Researcher: This site on a bacterial histidine phosphatase family protein mixes hydrophobic side chains with charged and polar ones, across helices and loops. How can a nanobody cover the oily parts without stranding polar groups that give up their water?

The target sequence is MLTYKIHILRHGLTQANLEGRYIGRSDPPLCEQGRAQIRELVAECEYPSVQHVYTSPLLRARQTAEMIYPSQEQEAVDKLRELDFGDFEGRTAAQLEHDEAFRAWIAAPPSARTPNGESGTDLLGRAVEALAYIFAQMMEQRMTDVAVVTHGTLIMNLLAAMGLPQRGLLRWNTQPGAGYTLLLTPQMWMRDRKFEVYGQIPFRCM

The starting nanobody is QVQLQESGGGLVQPGGSLRLSCAASGTSFALLPMGWYRQAPGKERELVASINMNWVTKYAESVEGRFTISRDNVKNTLYLQMNSLKPEDTAMYYCRDEVFGSWGQGTQVTVSS

Here is the predicted structure of the unmutated complex.
């Protein structure tokens, strides 16, 4: 019986991440500190071997994929984009300290919509479609291991909704350059729309 | 609002170590940039270390290399590991949520022989 592994990863740090700015639709590159951190992870840890690499089309994800999997061609999947943060895009928590919409949003359940942005439900819907596309490609082309390089909010929502063991959203909070191996079978997916969260990546660090 | 409670302070000799903890109540801890501050007798409260939602850290020059801030978003706890302590590190230490501006009650660190 074939078991399929999707190795889902969060992109490395950008300057906006260093500054604590919310970024979703914005397309900044990795910063030098972010590149240095990824180089260190690649040098000191192991990332799984993969047959194909899927990425968010955003530059930070593509650059991260190039650093971790430099010999693999990338396939951009539009639905792997980060949450659109709407009006909060490009701003820090300090800049939004007295903004009533921001204070309400950060106190609300993670499914809440940002002003002029996406809800967690919108994100989850397109993330599921991206995962379904990827899994179908893996079955058709007999690929047992692929990488998916994407974003923190997408990973949290996807794993909270579909991952086993079931955990709250914030338990899937993911550090830059890190992620999870997801185990899929056709039966689990077609019947239950579920996958197992097998382990954390990278591994064997030090 | 987030309620914060510091612990782990105490009396220690120069060169010693302490680990401060800040327990946060509430559901949004993982989304909050957090900081450790200190106030020595007769001085203004100063930032010691901060950590944002992306685990990016910053340190005051006086503690860099000796102190390490970290966070456990599962346990809703902020930490400050303090090594190679000096008498000038003697202060009341506070954790702070940098969005809502909440402070803990503080925990005393005293470094003396």
């Amino acid at each position: 019986m074939l078991t399929y592994k999707i190795h889902i990863l969060r992109h490395g740090l950008t300057q906006a991440n260093l500054e604590g700015r919310y970024i979703g639709r914005s397309d900044p590159p990795l910063c030098e500190q972010g590149r240095a951190q990824i180089r260190e992870l690649v040098a000191e840890c192991e990332y799984p071997s993969v047959q194909h690499v899927y990425t968010s089309p955003l530059l930070r994800a593509r650059q991260t994929a190039e650093m971790i999997y430099p010999s693999q061609e990338q396939e951009a999947v539009d639905k792997l984009r980060e949450l659109d943060f709407g009006d909060f895009e490009g701003r820090t928590a300090a800049q939004l300290e007295h903004d009533e919409a921001f204070r309400a949003w950060i106190a609300a359940p993670p499914s809440a919509r940002t002003p002029n942005g996406e809800s967690g439900t919108d994100l989850l819907g397109r993330a599921v479609e991206a995962l379904a596309y990827i899994f179908a490609q893996m079955m058709e082309q007999r690929m047992t291991d692929v990488a998916v390089v994407t974003h923190g909010t997408l990973i949290m929502n996807l794993l909270a909704a579909m991952g086993l063991p079931q955990r709250g959203l914030l338990r899937w909070n993911t550090q830059p350059g890190a992620g999870y191996t997801l185990l899929l079978t056709p039966q689990m997916w077609m019947r239950d729309r579920k996958f197992e969260v097998y382990g954390q990546i990278p591994f064997r660090c030090m | 609002q987030v309620q914060l409670q510091e612990s782990g302070g105490g009396l220690v000799q120069p060169g010693g170590s302490l680990r401060l903890s800040c327990a946060a109540s509430g559901t949004s801890f993982a989304l909050l940039p957090m900081g450790w501050y200190r106030q020595a007798p007769g001085k203004e409260r100063e930032l010691v270390a901060s950590i944002n939602m992306n685990w990016v850290t910053k340190y005051a020059e006086s503690v860099e290399g000796r102190f390490t801030i970290s966070r456990d978003n599962v346990k809703n706890t902020l930490y400050l590991q303090m090594n190679s302590l000096k008498p000038e590190d003697t202060a009341m230490y506070y954790c702070r949520d940098e969005v809502f501006g909440s402070w803990g009650q503080g925990t005393q660190v005293t470094v003396s022989s």

Modeller: All the structures and outcomes here come from calculation, not measurement. Numbering runs sequentially along each chain rather than following an antibody scheme. At the start, the binder's CDR2 loop meets the target around R10, N17 and N173, CDR3 lies against F102, R103 and I106, and CDR1 touches A93, I106 and L170. Each mutant is built on the best design so far and compared with it.

Researcher: What happens with N to R at position 52, in the binder's CDR2?

Modeller: Predicted affinity decreases sharply. N52 hydrogen-bonds to the backbone of the target's N17, and with arginine the model finds no reliable placement for the nanobody. A short amide suits a nearby backbone partner, whereas arginine probably overshoots it.

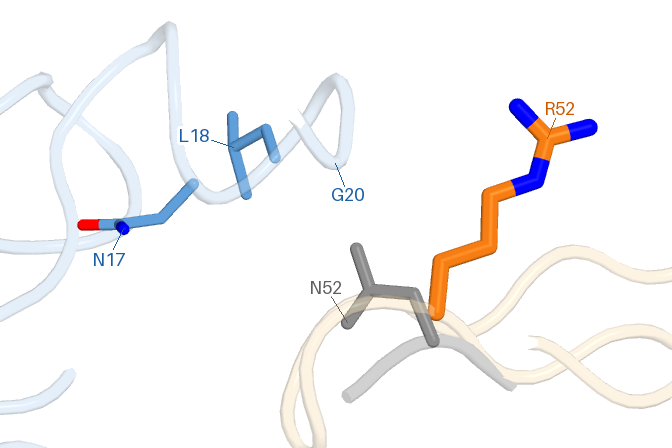
N to R at position 52, with the mutant overlaid on the earlier pose, showing the old side chain in gray, the new one in orange and target N17, L18 and G20 in blue. Each close-up shows one of several predicted models, with close polar atoms joined by dashes; the text follows the consensus of the predictions, so the two can differ.

Researcher: And F to Q at position 100, in CDR3?

Modeller: That is expected to hurt. F100 rests on the target's R103 and I106, while the glutamine mutant has no dependable pose. Arginine has a hydrocarbon stem beneath its charge, so these residues can offer a nonpolar surface that an amide may cover poorly.

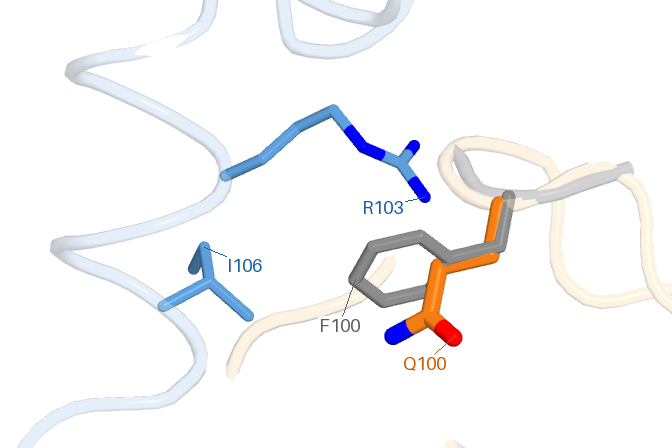
F to Q at position 100, beside target R103 and I106.

Researcher: How about N to P at position 54, in CDR2?

Modeller: The mutant is much less likely to bind, by the model. N54 hydrogen-bonds to the target's R10 and lies against N17; with proline, the arrangement of the complex is uncertain. Proline's side chain cannot make that bond, and its ring may also distort the loop.

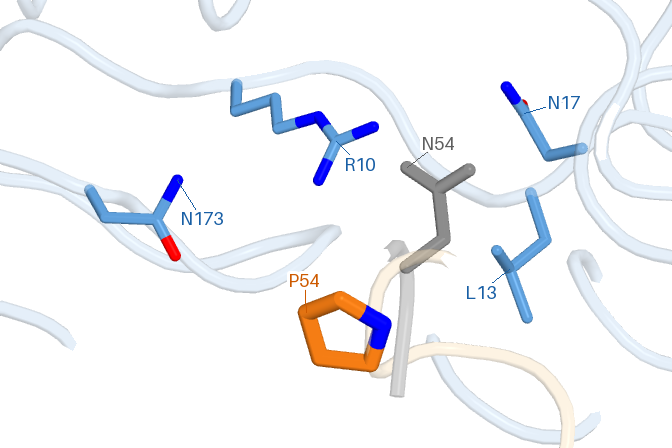
N to P at position 54, overlaid on the earlier pose, with target R10, L13, N17 and N173.

Researcher: Suppose we combine W to Y at position 55 with V to A at position 56, both in CDR2.

Modeller: Predicted binding is reduced. W55 spreads over the target's N173, T174 and Q175, and V56 meets L13 and L18. The mutant yields no trustworthy pose. Both replacements shrink a side chain, plausibly costing buried surface, but their effects cannot be separated.

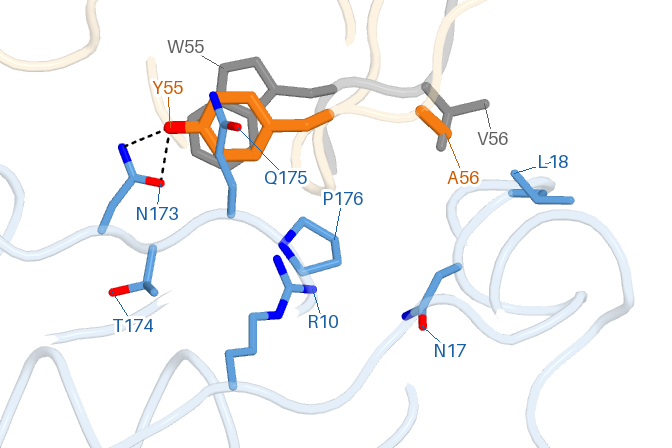
W to Y at position 55 and V to A at position 56, near target N17, L18 and N173 to P176.

Researcher: What about P to K at position 33, in CDR1, with F to Y at position 100?

Modeller: The pair is predicted to be damaging. P33 sits against the target's A93, but lysine holds no lasting contact. Y100 only grazes R103, where phenylalanine covers both R103 and I106. Added polarity may suit neither spot, though either replacement could be responsible.

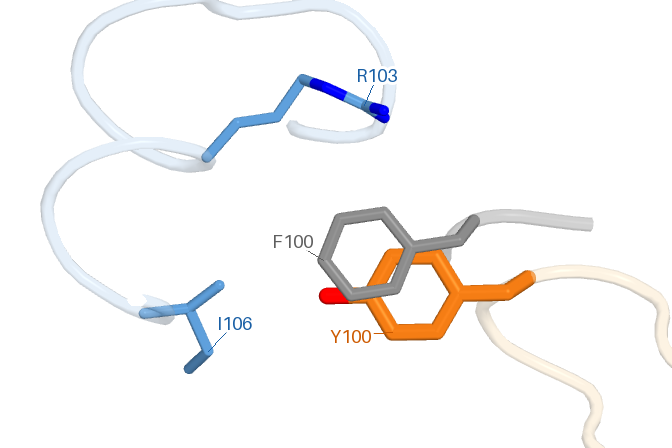
F to Y at position 100, with target R103 and I106.

Researcher: And W to H at position 55 together with F to G at position 100?

Modeller: Predicted affinity falls steeply. The original rings cover the target's N173 to Q175 and its R103 and I106, and without them no convincing pose emerges. Histidine is smaller than tryptophan and glycine has no side chain, so packing probably suffers in both places.

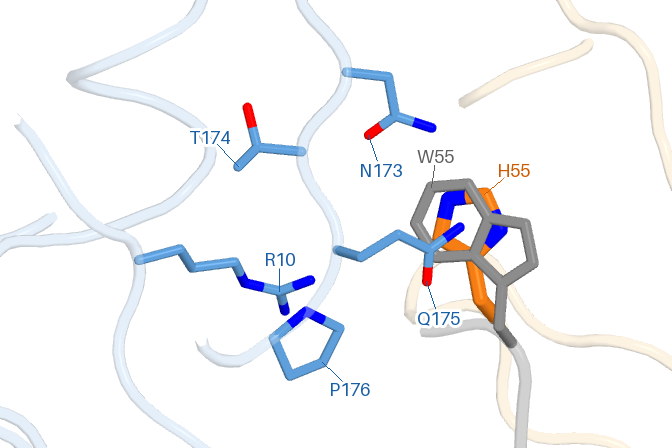
W to H at position 55, with target R10 and N173 to P176.

Researcher: What does V to T at position 99, in CDR3, do?

Modeller: Predicted binding is improved, and this becomes the best design so far. V99 leans on the target's F102, whereas T99 leans on A93. The binder's N52 also gains a hydrogen bond to the backbone of target L18, and F100 reaches target E97. Threonine keeps valine's shape but trades a methyl for a hydroxyl, so the benefit may come from a subtle reseating of the nanobody.

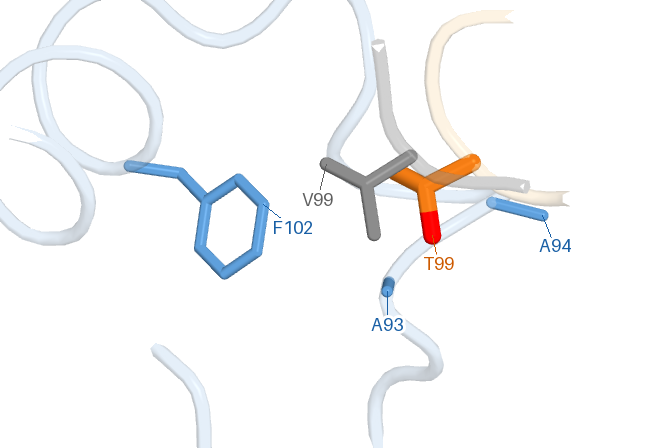
V to T at position 99, among target A93, A94 and F102.

Researcher: From there, what about T to D at position 99?

Modeller: That is expected to hurt badly. Threonine's contact with the target's A93 gives way to a complex the model cannot place with confidence. Aspartate's full charge is probably costly to bury beside alanine and phenylalanine.

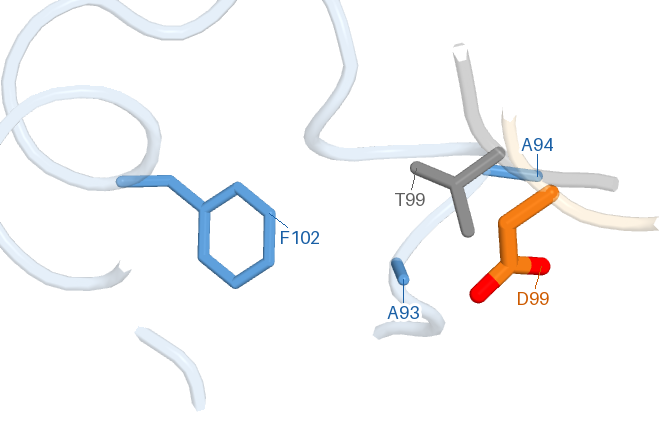
T to D at position 99, with target A93, A94 and F102.

Researcher: Keeping T99, how does N to H at position 52 fare?

Modeller: By the model, it is far less likely to bind. N52 now bonds to the backbone of both N17 and L18 on the target, and histidine leaves the pose unresolved. Like arginine, it can donate hydrogen bonds but is bulkier than asparagine, which suggests that size and geometry matter here.

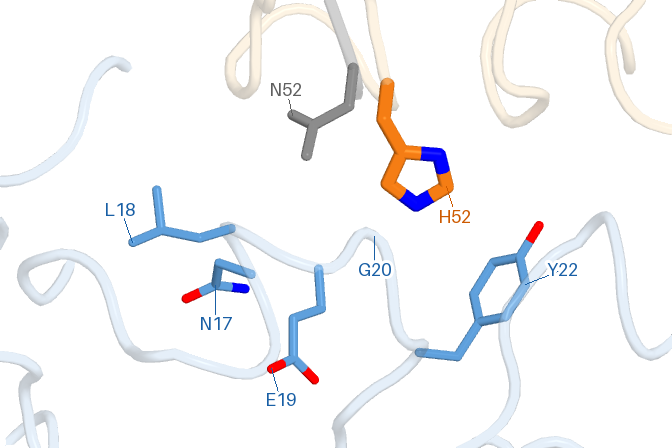
N to H at position 52, beside target N17 to G20 and Y22.

Researcher: And M to N at position 53 with V to G at position 56, in CDR2?

Modeller: Predicted binding is greatly reduced. M53 lies against the target's G20 and V56 against L13 and L18, while the mutant has no well-defined placement. Both replacements remove nonpolar surface, and glycine may loosen the loop, but neither can be singled out.

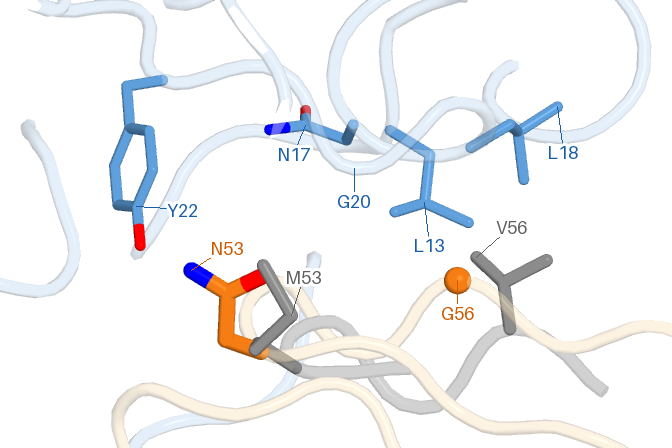
M to N at position 53 and V to G at position 56, with target L13, N17, L18, G20 and Y22.

Researcher: What about F to H at position 100?

Modeller: It is predicted to be severely damaging. In the best design so far, F100 nestles against the target's E97, F102 and R103. Histidine merely brushes E97, R103 and I106. Aromaticity alone seems insufficient when the ring is smaller and more polar.

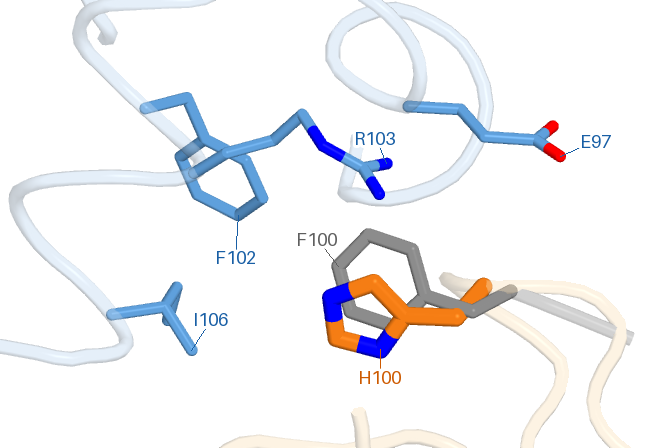
F to H at position 100, among target E97, F102, R103 and I106.

Researcher: And F to I at position 100?

Modeller: Predicted affinity decreases. Isoleucine only skims the target's E97 and R103, and loses phenylalanine's contact with F102. The binder's L32, P33 and T99 pick up target I106, A93 and F102 respectively, without making up the difference. Isoleucine is hydrophobic, but branching next to the backbone may give it the wrong shape.

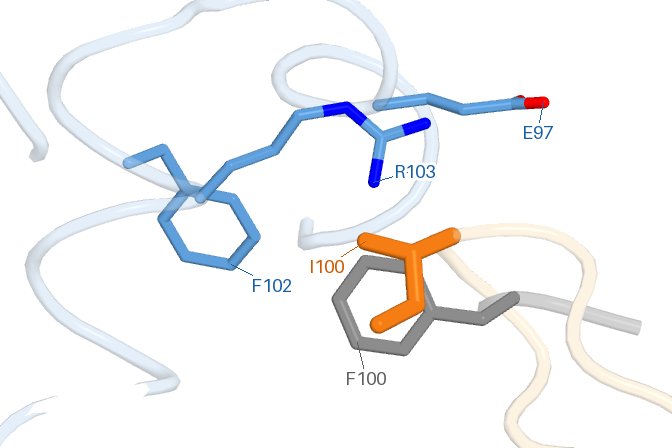
F to I at position 100, with target E97, F102 and R103.

Researcher: How about L to P at position 31, in CDR1?

Modeller: That is predicted to be advantageous, so it joins T99 in the best design so far. L31 touches the target's I106, whereas P31 settles against M156, L170 and N173. The binder's L32 takes over I106 and its F29 gains A108 and P109, although F100 loses E97. Proline restricts the backbone and may hold CDR1 in a shape that presents more of its hydrophobic residues.

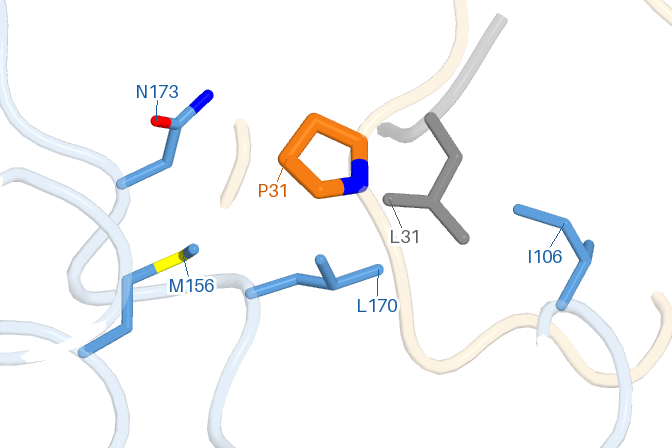
L to P at position 31, with target I106, M156, L170 and N173.

Researcher: On that design, what does M to R at position 53 do?

Modeller: The mutant is less likely to bind, according to the model. Methionine covers the target's G20 and Y22, while arginine keeps only Y22, and the binder's F29 loses target A108. An uncharged, flexible chain seems to fit this spot more closely.

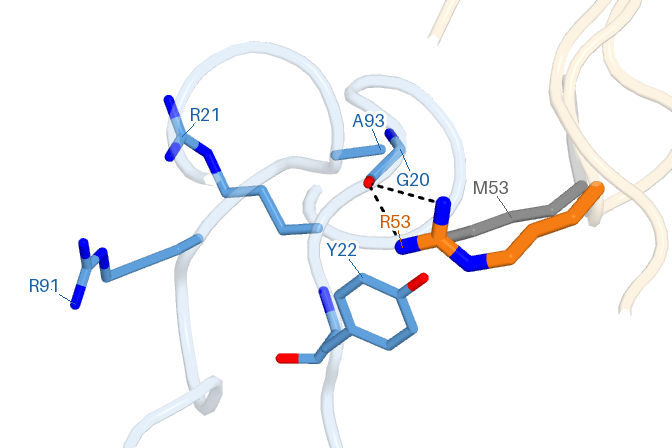
M to R at position 53, near target G20, R21, Y22, R91 and A93.

Researcher: And T to G at position 99 with F to L at position 100?

Modeller: Predicted affinity increases, and both replacements are kept. T99 by now rests on the target's A93 and F102, whereas glycine only lightly touches these, E97 and R103. L100 preserves phenylalanine's packing on R103 and I106 and adds a backbone hydrogen bond to R103. The binder's R96 also forms a salt bridge with target E97. Glycine may let CDR3 bend while leucine maintains the hydrophobic cover, but the credit belongs to the pair.

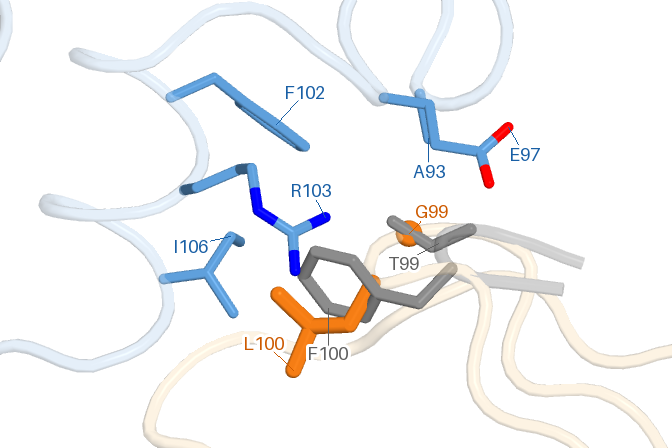
T to G at position 99 and F to L at position 100, with target A93, E97, F102, R103 and I106.

Researcher: Which design comes out best overall?

Modeller: The one carrying P31, G99 and L100. It is far more likely to bind than the start, by the model, and its interface is predicted with confidence.

Its sequence is QVQLQESGGGLVQPGGSLRLSCAASGTSFAPLPMGWYRQAPGKERELVASINMNWVTKYAESVEGRFTISRDNVKNTLYLQMNSLKPEDTAMYYCRDEGLGSWGQGTQVTVSS

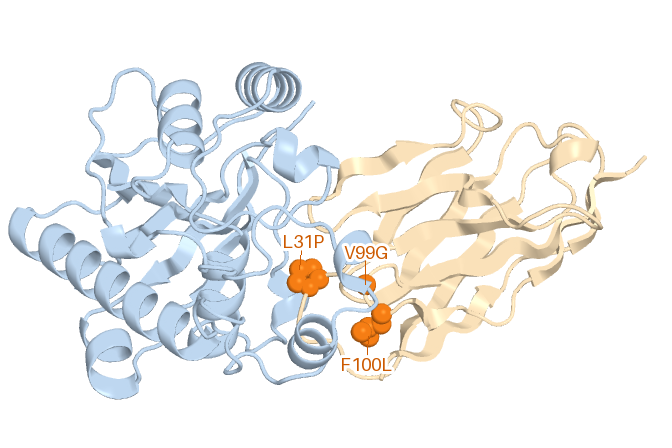
The whole final complex, with the target in pale blue, the binder in pale orange and side chains that differ from the start as orange spheres.

Researcher: So what does this target want from a binder?

Modeller: In CDR2, the predictions favor compact amides at 52 and 54, bonding to the target's N17 and L18 backbone and to R10. Around them go methionine at 53 for G20 and Y22, tryptophan at 55 for N173 and Q175, and valine at 56 for L13 and L18, though the evidence for 55 and 56 comes only from paired replacements.

In CDR1, they favor proline at 31 against target M156 and L170, with the binder's F29, L32 and P33 covering target A107 to P110, I106 and A93. In CDR3, they favor a small, uncharged residue at 99 and a well-fitting hydrophobic one at 100 for target R103 and I106, best as glycine with leucine, alongside the binder's R96 pairing with E97.

They argue against bulkier residues at 52, arginine at 53, proline at 54, shrinking 55 and 56 together, aspartate at 99, and polar side chains or isoleucine at 100.